# Substitutions in a nanobody directed at CutA

The starting design was a 123-residue nanobody modelled against the divalent-cation tolerance protein CutA from Sphingomonas. All structures and effects on binding described here came from computational prediction, not from experiment.

Target sequence: MIALVQVTFPDRETAERIGRAAVEARLAACCNLLGQCRSIYRWRNEVETADEVVAQFKTSSIRARRLVEHLTALHPYELPAIETWEAAAAPAVEEWVALETS

Starting design: EVQLVESGGGVVQPGGSLRLSCAASGFALRNYVVYWYRQAAGIERELIASINSRRLTFYVDSVKGRFTISRDNSENTMYLQMNSLRAEDTGLYYCAAEKTRESPSDTSNDFYWGQGTLVTVSS

The two are predicted to dock like this:
């Protein structure tokens, strides 16, 4: 099993900067920038929209909590939306992820 | 006028300590995520530590346990306490500050850099 962590950012530059920091720190094996999304959300009794960039990280199950903590500390939002789930992967992918997050 | 000014760099022996300061002017640090970056010769600038407006911290593994980032919002200043210094810690240290956003619709994109302060660890 590996862990997938998904987070939205205000723009591509921010996503790339924080994604690079996480990979360089060996908190994730990779960061995939999945593209732009239009977010629709409620804020202070108003429904608002904004454009965001979606990033998905692949990490080991043992590193996932630490990755989320570090993404939260680096993120420019007061309340960043960060989600984590486990996924099955090919054995070679699991090994690669474990090696790059050690 | 917006400014970040680092100070406290210098020459120190392995195992020694230094405290870097980064003074902000023209804006209130309390509303910013604050970063320290390091650049060794021939290498791209790397993030080594951060502290957000709620004092949650990040450290890369190579400095964790040895370096401590902190902020003093009343002095509008942030710090990096560096202990147990090693030769590989030699480099130019930059502070940076990024505006905290309350929601995705906050389009503030303020990101400021200091000019850097040199740290040399040599025996």
């Amino acid at each position: 099993m590996i862990a997938l962590v998904q987070v939205t950012f205000p723009d591509r530059e921010t996503a790339e900067r924080i994604g690079r920091a996480a990979v360089e720190a060996r908190l994730a094996a990779c960061c995939n920038l999945l593209g732009q999304c239009r977010s629709i959300y409620r804020w202070r009794n108003e429904v608002e929209t904004a454009d965001e960039v979606v990033a998905q990280f692949k990490t080991s199950s043992i590193r996932a909590r630490r990755l989320v903590e570090h993404l939260t500390a680096l993120h420019p939002y007061e309340l960043p939306a960060i989600e984590t789930w486990e996924a099955a992967a090919a054995p070679a992918v699991e090994e690669w992820v474990a090696l790059e997050t050690s | 006028e917006v400014q970040l000014v680092e100070s406290g760099g210098g020459v120190v022996q392995p195992g020694g300590s230094l405290r870097l300061s980064c003074a902000a002017s023209g804006f209130a640090l309390r509303n910013y995520v604050v970063y320290w970056y390091r650049q060794a010769a021939g290498i791209e600038r790397e993030l080594i530590a951060s502290i957000n407006s709620r004092r949650l911290t990040f450290y890369v593994d190579s400095v964790k346990g040895r370096f401590t980032i902190s902020r003093d919002n009343s002095e509008n200043t942030m710090y990096l306490q560096m202990n147990s210094l090693r030769a590989e810690d030699t480099g130019l240290y930059y502070c940076a500050a990024e505006k905290t956003r309350e929601s995705p619709s906050d389009t503030s994109n303020d990101f400021y850099w200091g000019q850097g302060t040199l740290v040399t660890v040599s025996s």

Numbering is sequential along each chain and follows no antibody scheme. Binder Y35, L47 and F58 lay against the target helix bearing H70 and L74, while framework D61 formed salt bridges with target R63 and R66. The binder's CDR3 loop reached from target R17, across the P76–E78 loop, to the strand residues Y41, W43, E48 and E52.

## 1. L56Q

Binder L56, in CDR2, only grazed target T72 and A73. With L56Q, the complex was predicted to be much more stable, and the variant became the running best. Glutamine remained just as peripheral, but binder V33 and S50 now rested against target L74. A polar residue may have suited this edge better, letting its neighbours settle onto the helix.

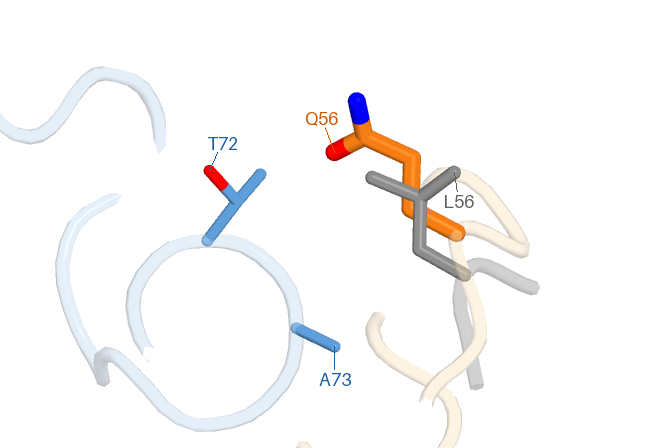
L56Q beside target T72 and A73, with the old side chain gray, the new one orange and target residues blue. Here and below, any dashes link polar atoms that lie close in one sampled model; the text goes by what most predictions agree on, which may be fewer bonds.

## 2. E98D

In CDR3, binder E98 formed a salt bridge with target R17 and lay against P76. E98D was a probable severe impairment and was discarded. The variant could not be placed reliably on the target, perhaps because the shorter acid anchored this version of the loop less well.

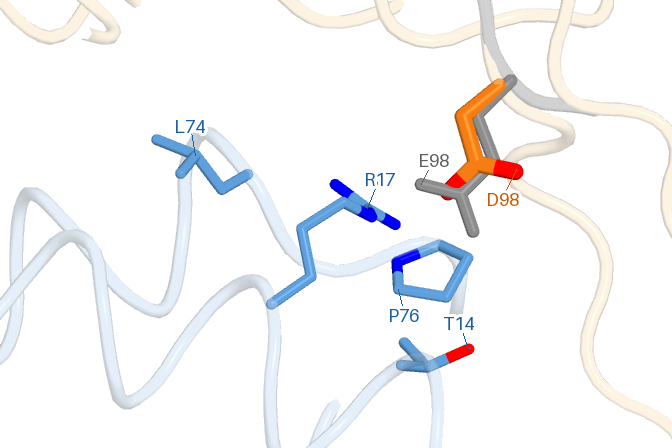
E98D superimposed on the earlier pose, near target T14, R17, L74 and P76.

## 3. L29I+R55G

Neither binder L29, in CDR1, nor R55, in CDR2, touched the target consistently. Compared with the running best, L29I+R55G showed little change in predicted affinity and was not retained. The replacements also lacked lasting contacts. Elsewhere, binder N52 met target A73, and binder E44 approached the similarly charged target E24.

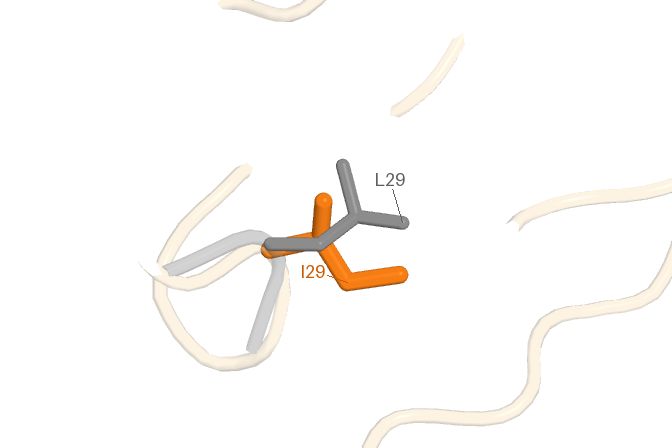
L29I, with no target residue near enough to draw.

## 4. F58W

Binder F58, in CDR2, nestled among target L27, R66, E69, H70 and L74. F58W greatly undermined the modelled interaction and was rejected. Tryptophan kept most of these neighbours but exchanged target R66 for A25, suggesting that the larger ring could not sit as phenylalanine had.

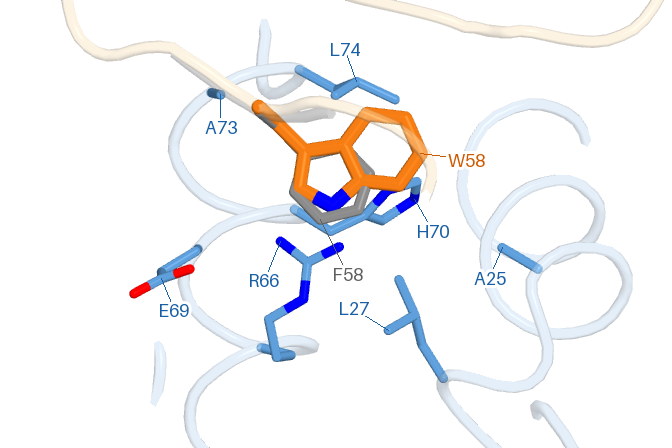
F58W among target A25, L27, R66, E69, H70 and L74.

## 5. S50D

Binder S50, also in CDR2, rested on target L74. With S50D, the complex was expected to be far less stable, so serine stayed. Aspartate touched target A73 and L74 and hydrogen-bonded to the latter's backbone, but binder F58 lost contact with target E69 and L74. Burying a charge against nonpolar side chains probably cost more than the bond repaid.

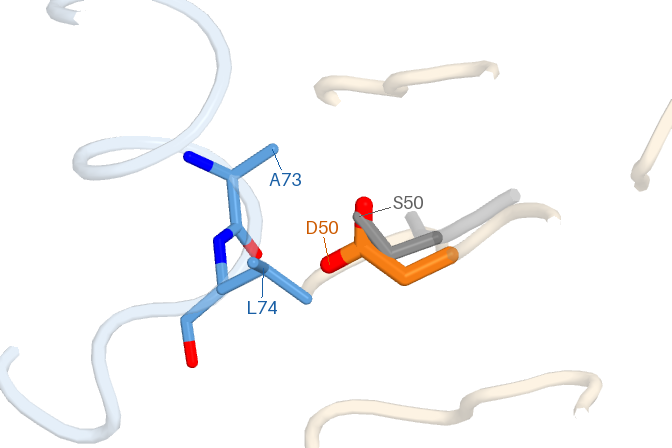
S50D beside target A73 and L74.

## 6. Y35R+S50G

Binder Y35, in CDR1, and S50 both touched target L74, with the tyrosine also hydrogen-bonding to its backbone. Y35R+S50G was predicted to be roughly neutral and was not adopted. Arginine preserved both contacts but approached the positive target R17, while glycine only brushed target A73 and L74. Binder N52 gained target A73, binder F58 lost target R66, and binder E44 neared target E24. Gains and losses may have cancelled.

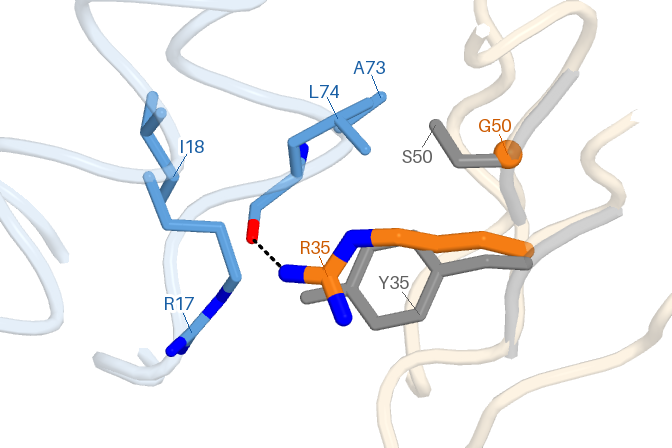
Y35R+S50G with target R17, I18, A73 and L74.

## 7. V33W+S105T

Binder V33, in CDR1, lay on target L74, and binder S105, in CDR3, hydrogen-bonded to target E48 and, through its own backbone, to Y41. Relative to the running best, V33W+S105T showed a large loss of computed affinity and was dropped. No dependable binding arrangement emerged. Crowding by tryptophan was plausible, although neither substitution was tested alone.

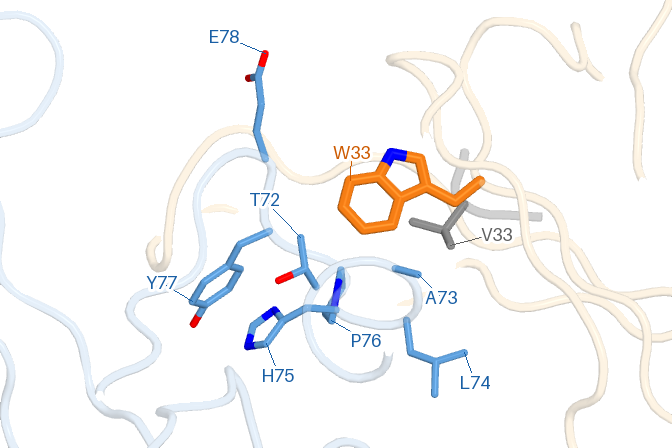
V33W beside the target segment from T72 to E78.

## 8. E98D+P104R

In CDR3, binder E98 paired with target R17 and touched P76, while binder P104 sat against target Y41, E52 and Y77. E98D+P104R reinforced the predicted interaction, and both substitutions entered the running best. Aspartate kept the salt bridge but lost target P76. Arginine retained proline's neighbours, adding a salt bridge to target E52 and a hydrogen bond to the backbone of target L79. Since E98D alone had fared badly in step 2, the gain probably came from arginine, whose long side chain can both pack and pair with an acid.

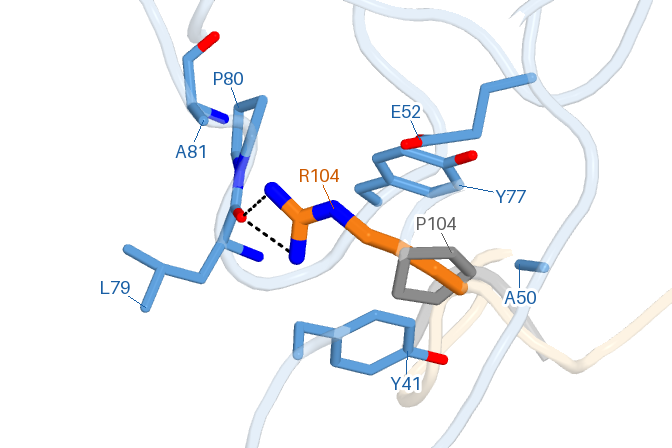
P104R among target Y41, E52, Y77 and L79.

## 9. N52S+S103T

By this step, binder N52, in CDR2, hydrogen-bonded to the backbone of target T72, and binder S103, in CDR3, to target E48. With N52S+S103T, the modelled complex was much less stable, and the pair was set aside. Serine merely skimmed target A73, whereas threonine bonded to both target Y41 and E48. Serine's shorter reach may have been responsible, but the two effects were not separated.

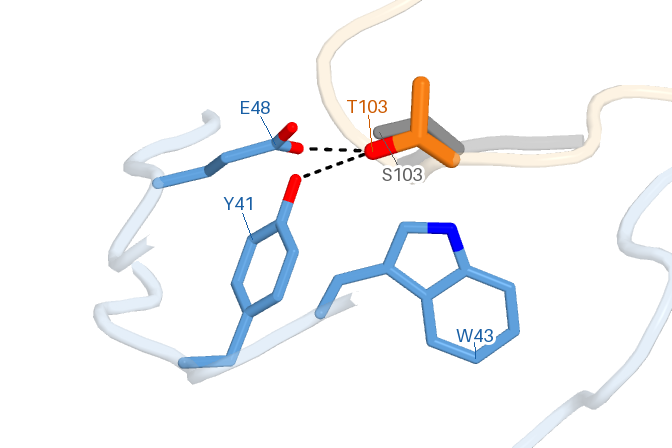
S103T beside target Y41, W43 and E48.

## 10. F111A

Binder F111, in CDR3, leaned against target R17. F111A was predicted to impair binding severely and was not kept. The variant had no reliable placement. Aromatic rings pack well against arginine, and removing this one probably deprived the loop of a support.

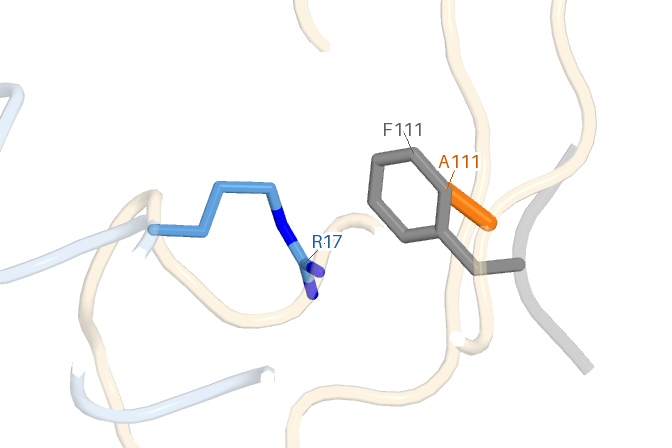
F111A superimposed on the earlier pose, beside target R17.

## 11. R54Y

Binder R54, in CDR2, lay against target E78 and hydrogen-bonded to its backbone. Compared with the running best, R54Y lost predicted affinity, so arginine remained. Tyrosine preserved the packing without the hydrogen bond. That loss, and the removal of a positive charge near an acid, likely explained the decline.

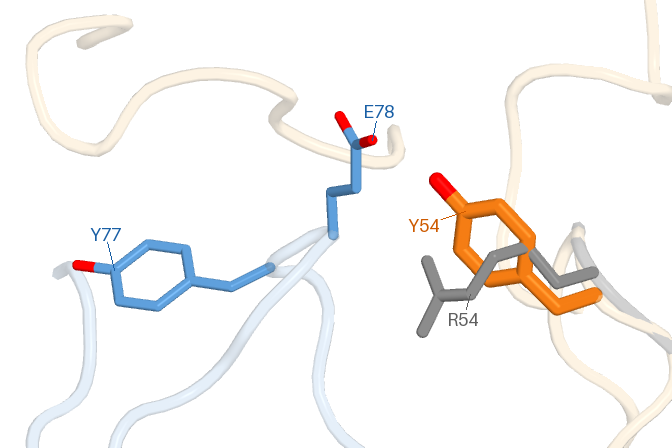
R54Y beside target Y77 and E78.

## 12. R54G+S105P

Binder R54 engaged target E78, while binder S105 hydrogen-bonded to target Y41 and E48. Owing to R54G+S105P, the computed interaction was greatly weakened, and neither substitution was carried forward. Glycine made no lasting contact. Proline touched target Y41, A50 and E52 but formed neither hydrogen bond, consistent with its lack of a hydroxyl and an amide hydrogen. Binder R104 also lost its packing against target E52. Either substitution could have contributed.

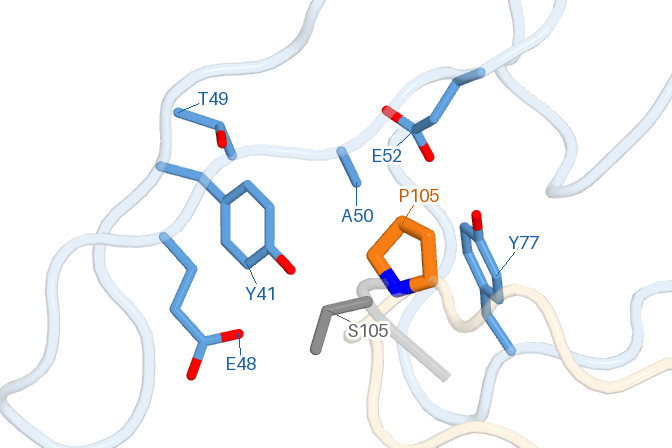
S105P among target Y41, E48, A50 and E52.

## 13. I51L

Binder I51, in CDR2, had only marginal contact with target A73. With I51L, the complex was predicted to be far less stable, and isoleucine stayed. No trustworthy pose was obtained, and the slight original contact did not explain so large an effect.

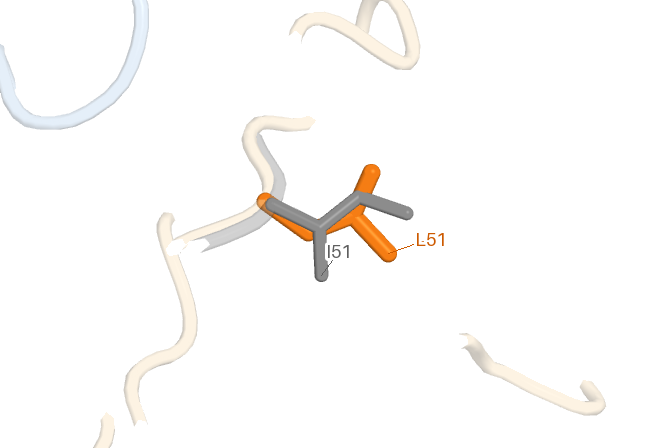
I51L superimposed on the earlier pose, with no target residue close enough to show.

## 14. I51Q

This step placed glutamine at binder I51, which scarcely reached target A73. I51Q was a probable major impairment and was discarded. Its placement was likewise uncertain. Since both nonpolar and polar replacements fared poorly, isoleucine's particular branching may have supported the shape of CDR2 from within.

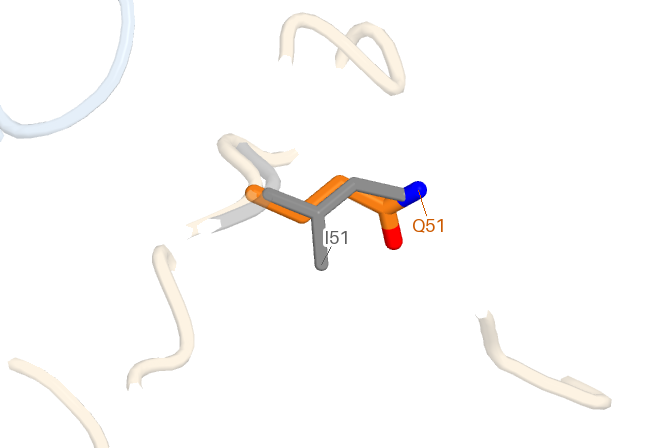
I51Q overlaid on the earlier pose, with no target residue within drawing range.

## 15. Y59H

Binder Y59, in CDR2, hydrogen-bonded through its backbone to target R66. The binder carrying Y59H showed a gain in predicted affinity and replaced the running best. Histidine kept that bond, and binder S50 gained one to the backbone of target A73. The benefit was probably indirect, arising from a small shift in how CDR2 sat.

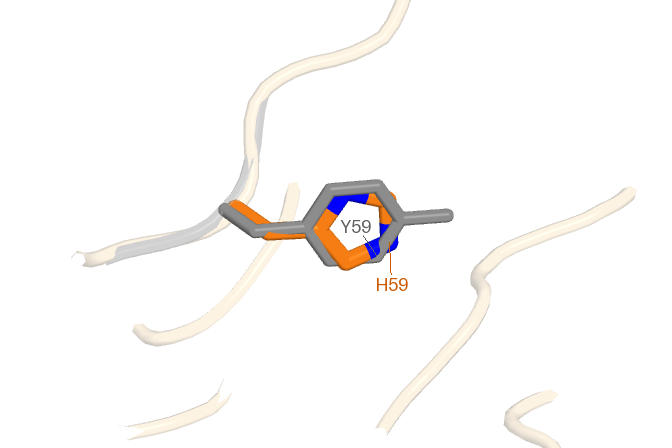
Y59H, with no target residue near enough to draw.

## 16. E102R

Binder E102, in CDR3, hydrogen-bonded through its backbone to target W43 and lay against the similarly negative target E78. E102R left the modelled interaction about as strong as before and was not retained. Arginine kept the backbone bond and formed a salt bridge with target E78, but binder R101 lost its bridge to target D11. One ion pair apparently offset the other.

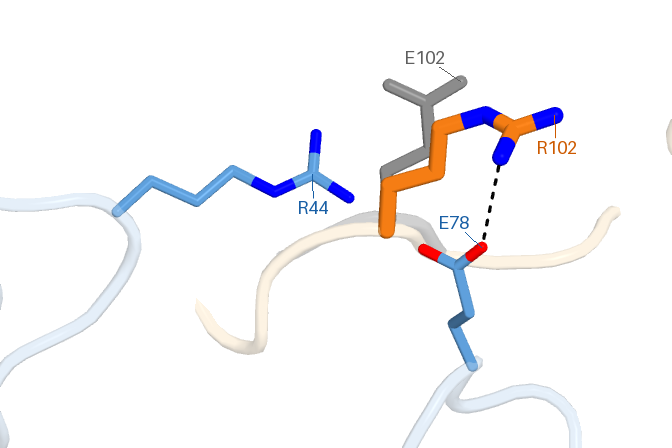
E102R beside target R44 and E78.

## The final design and the preferences of CutA

The best design overall carried L56Q+Y59H+E98D+P104R. It was predicted to bind far better than the starting design, with a confidently modelled interface.

Final design: EVQLVESGGGVVQPGGSLRLSCAASGFALRNYVVYWYRQAAGIERELIASINSRRQTFHVDSVKGRFTISRDNSENTMYLQMNSLRAEDTGLYYCAADKTRESRSDTSNDFYWGQGTLVTVSS

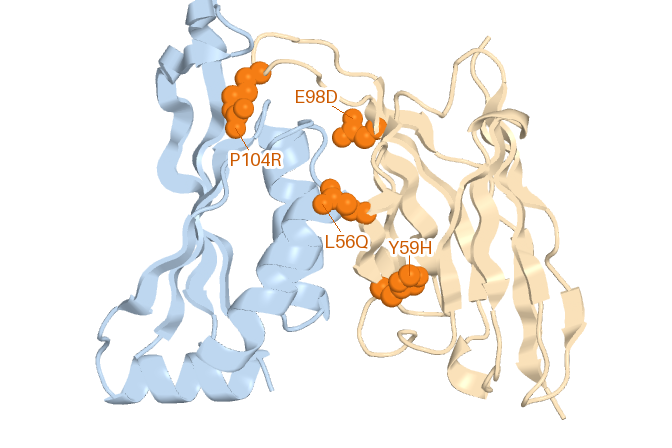
The final complex, with the target pale blue, the binder pale orange and the substituted side chains as orange spheres.

Along the target helix bearing L74, the predictions favoured a close-fitting binder surface of V33, Y35, L47 and F58, with a small, uncharged residue at position 50. Binder N52 bonded to the helix backbone, and binder D61 paired with target R63 and R66. Nearby, binder I51, Q56 and H59 were preferred, apparently for indirect reasons.

Elsewhere, the predictions favoured an acid at binder position 98 and an aromatic ring at 111 against target R17, although aspartate at 98 was tolerated only alongside P104R. Arginines at binder positions 54, 101 and 104 met target E78, D11 and E52, respectively, while serines at 103 and 105 hydrogen-bonded to target Y41 and E48. The binder changes to avoid, according to the predictions, were enlarging F58, placing an acid at 50, replacing I51 or R54, and removing the ring of F111.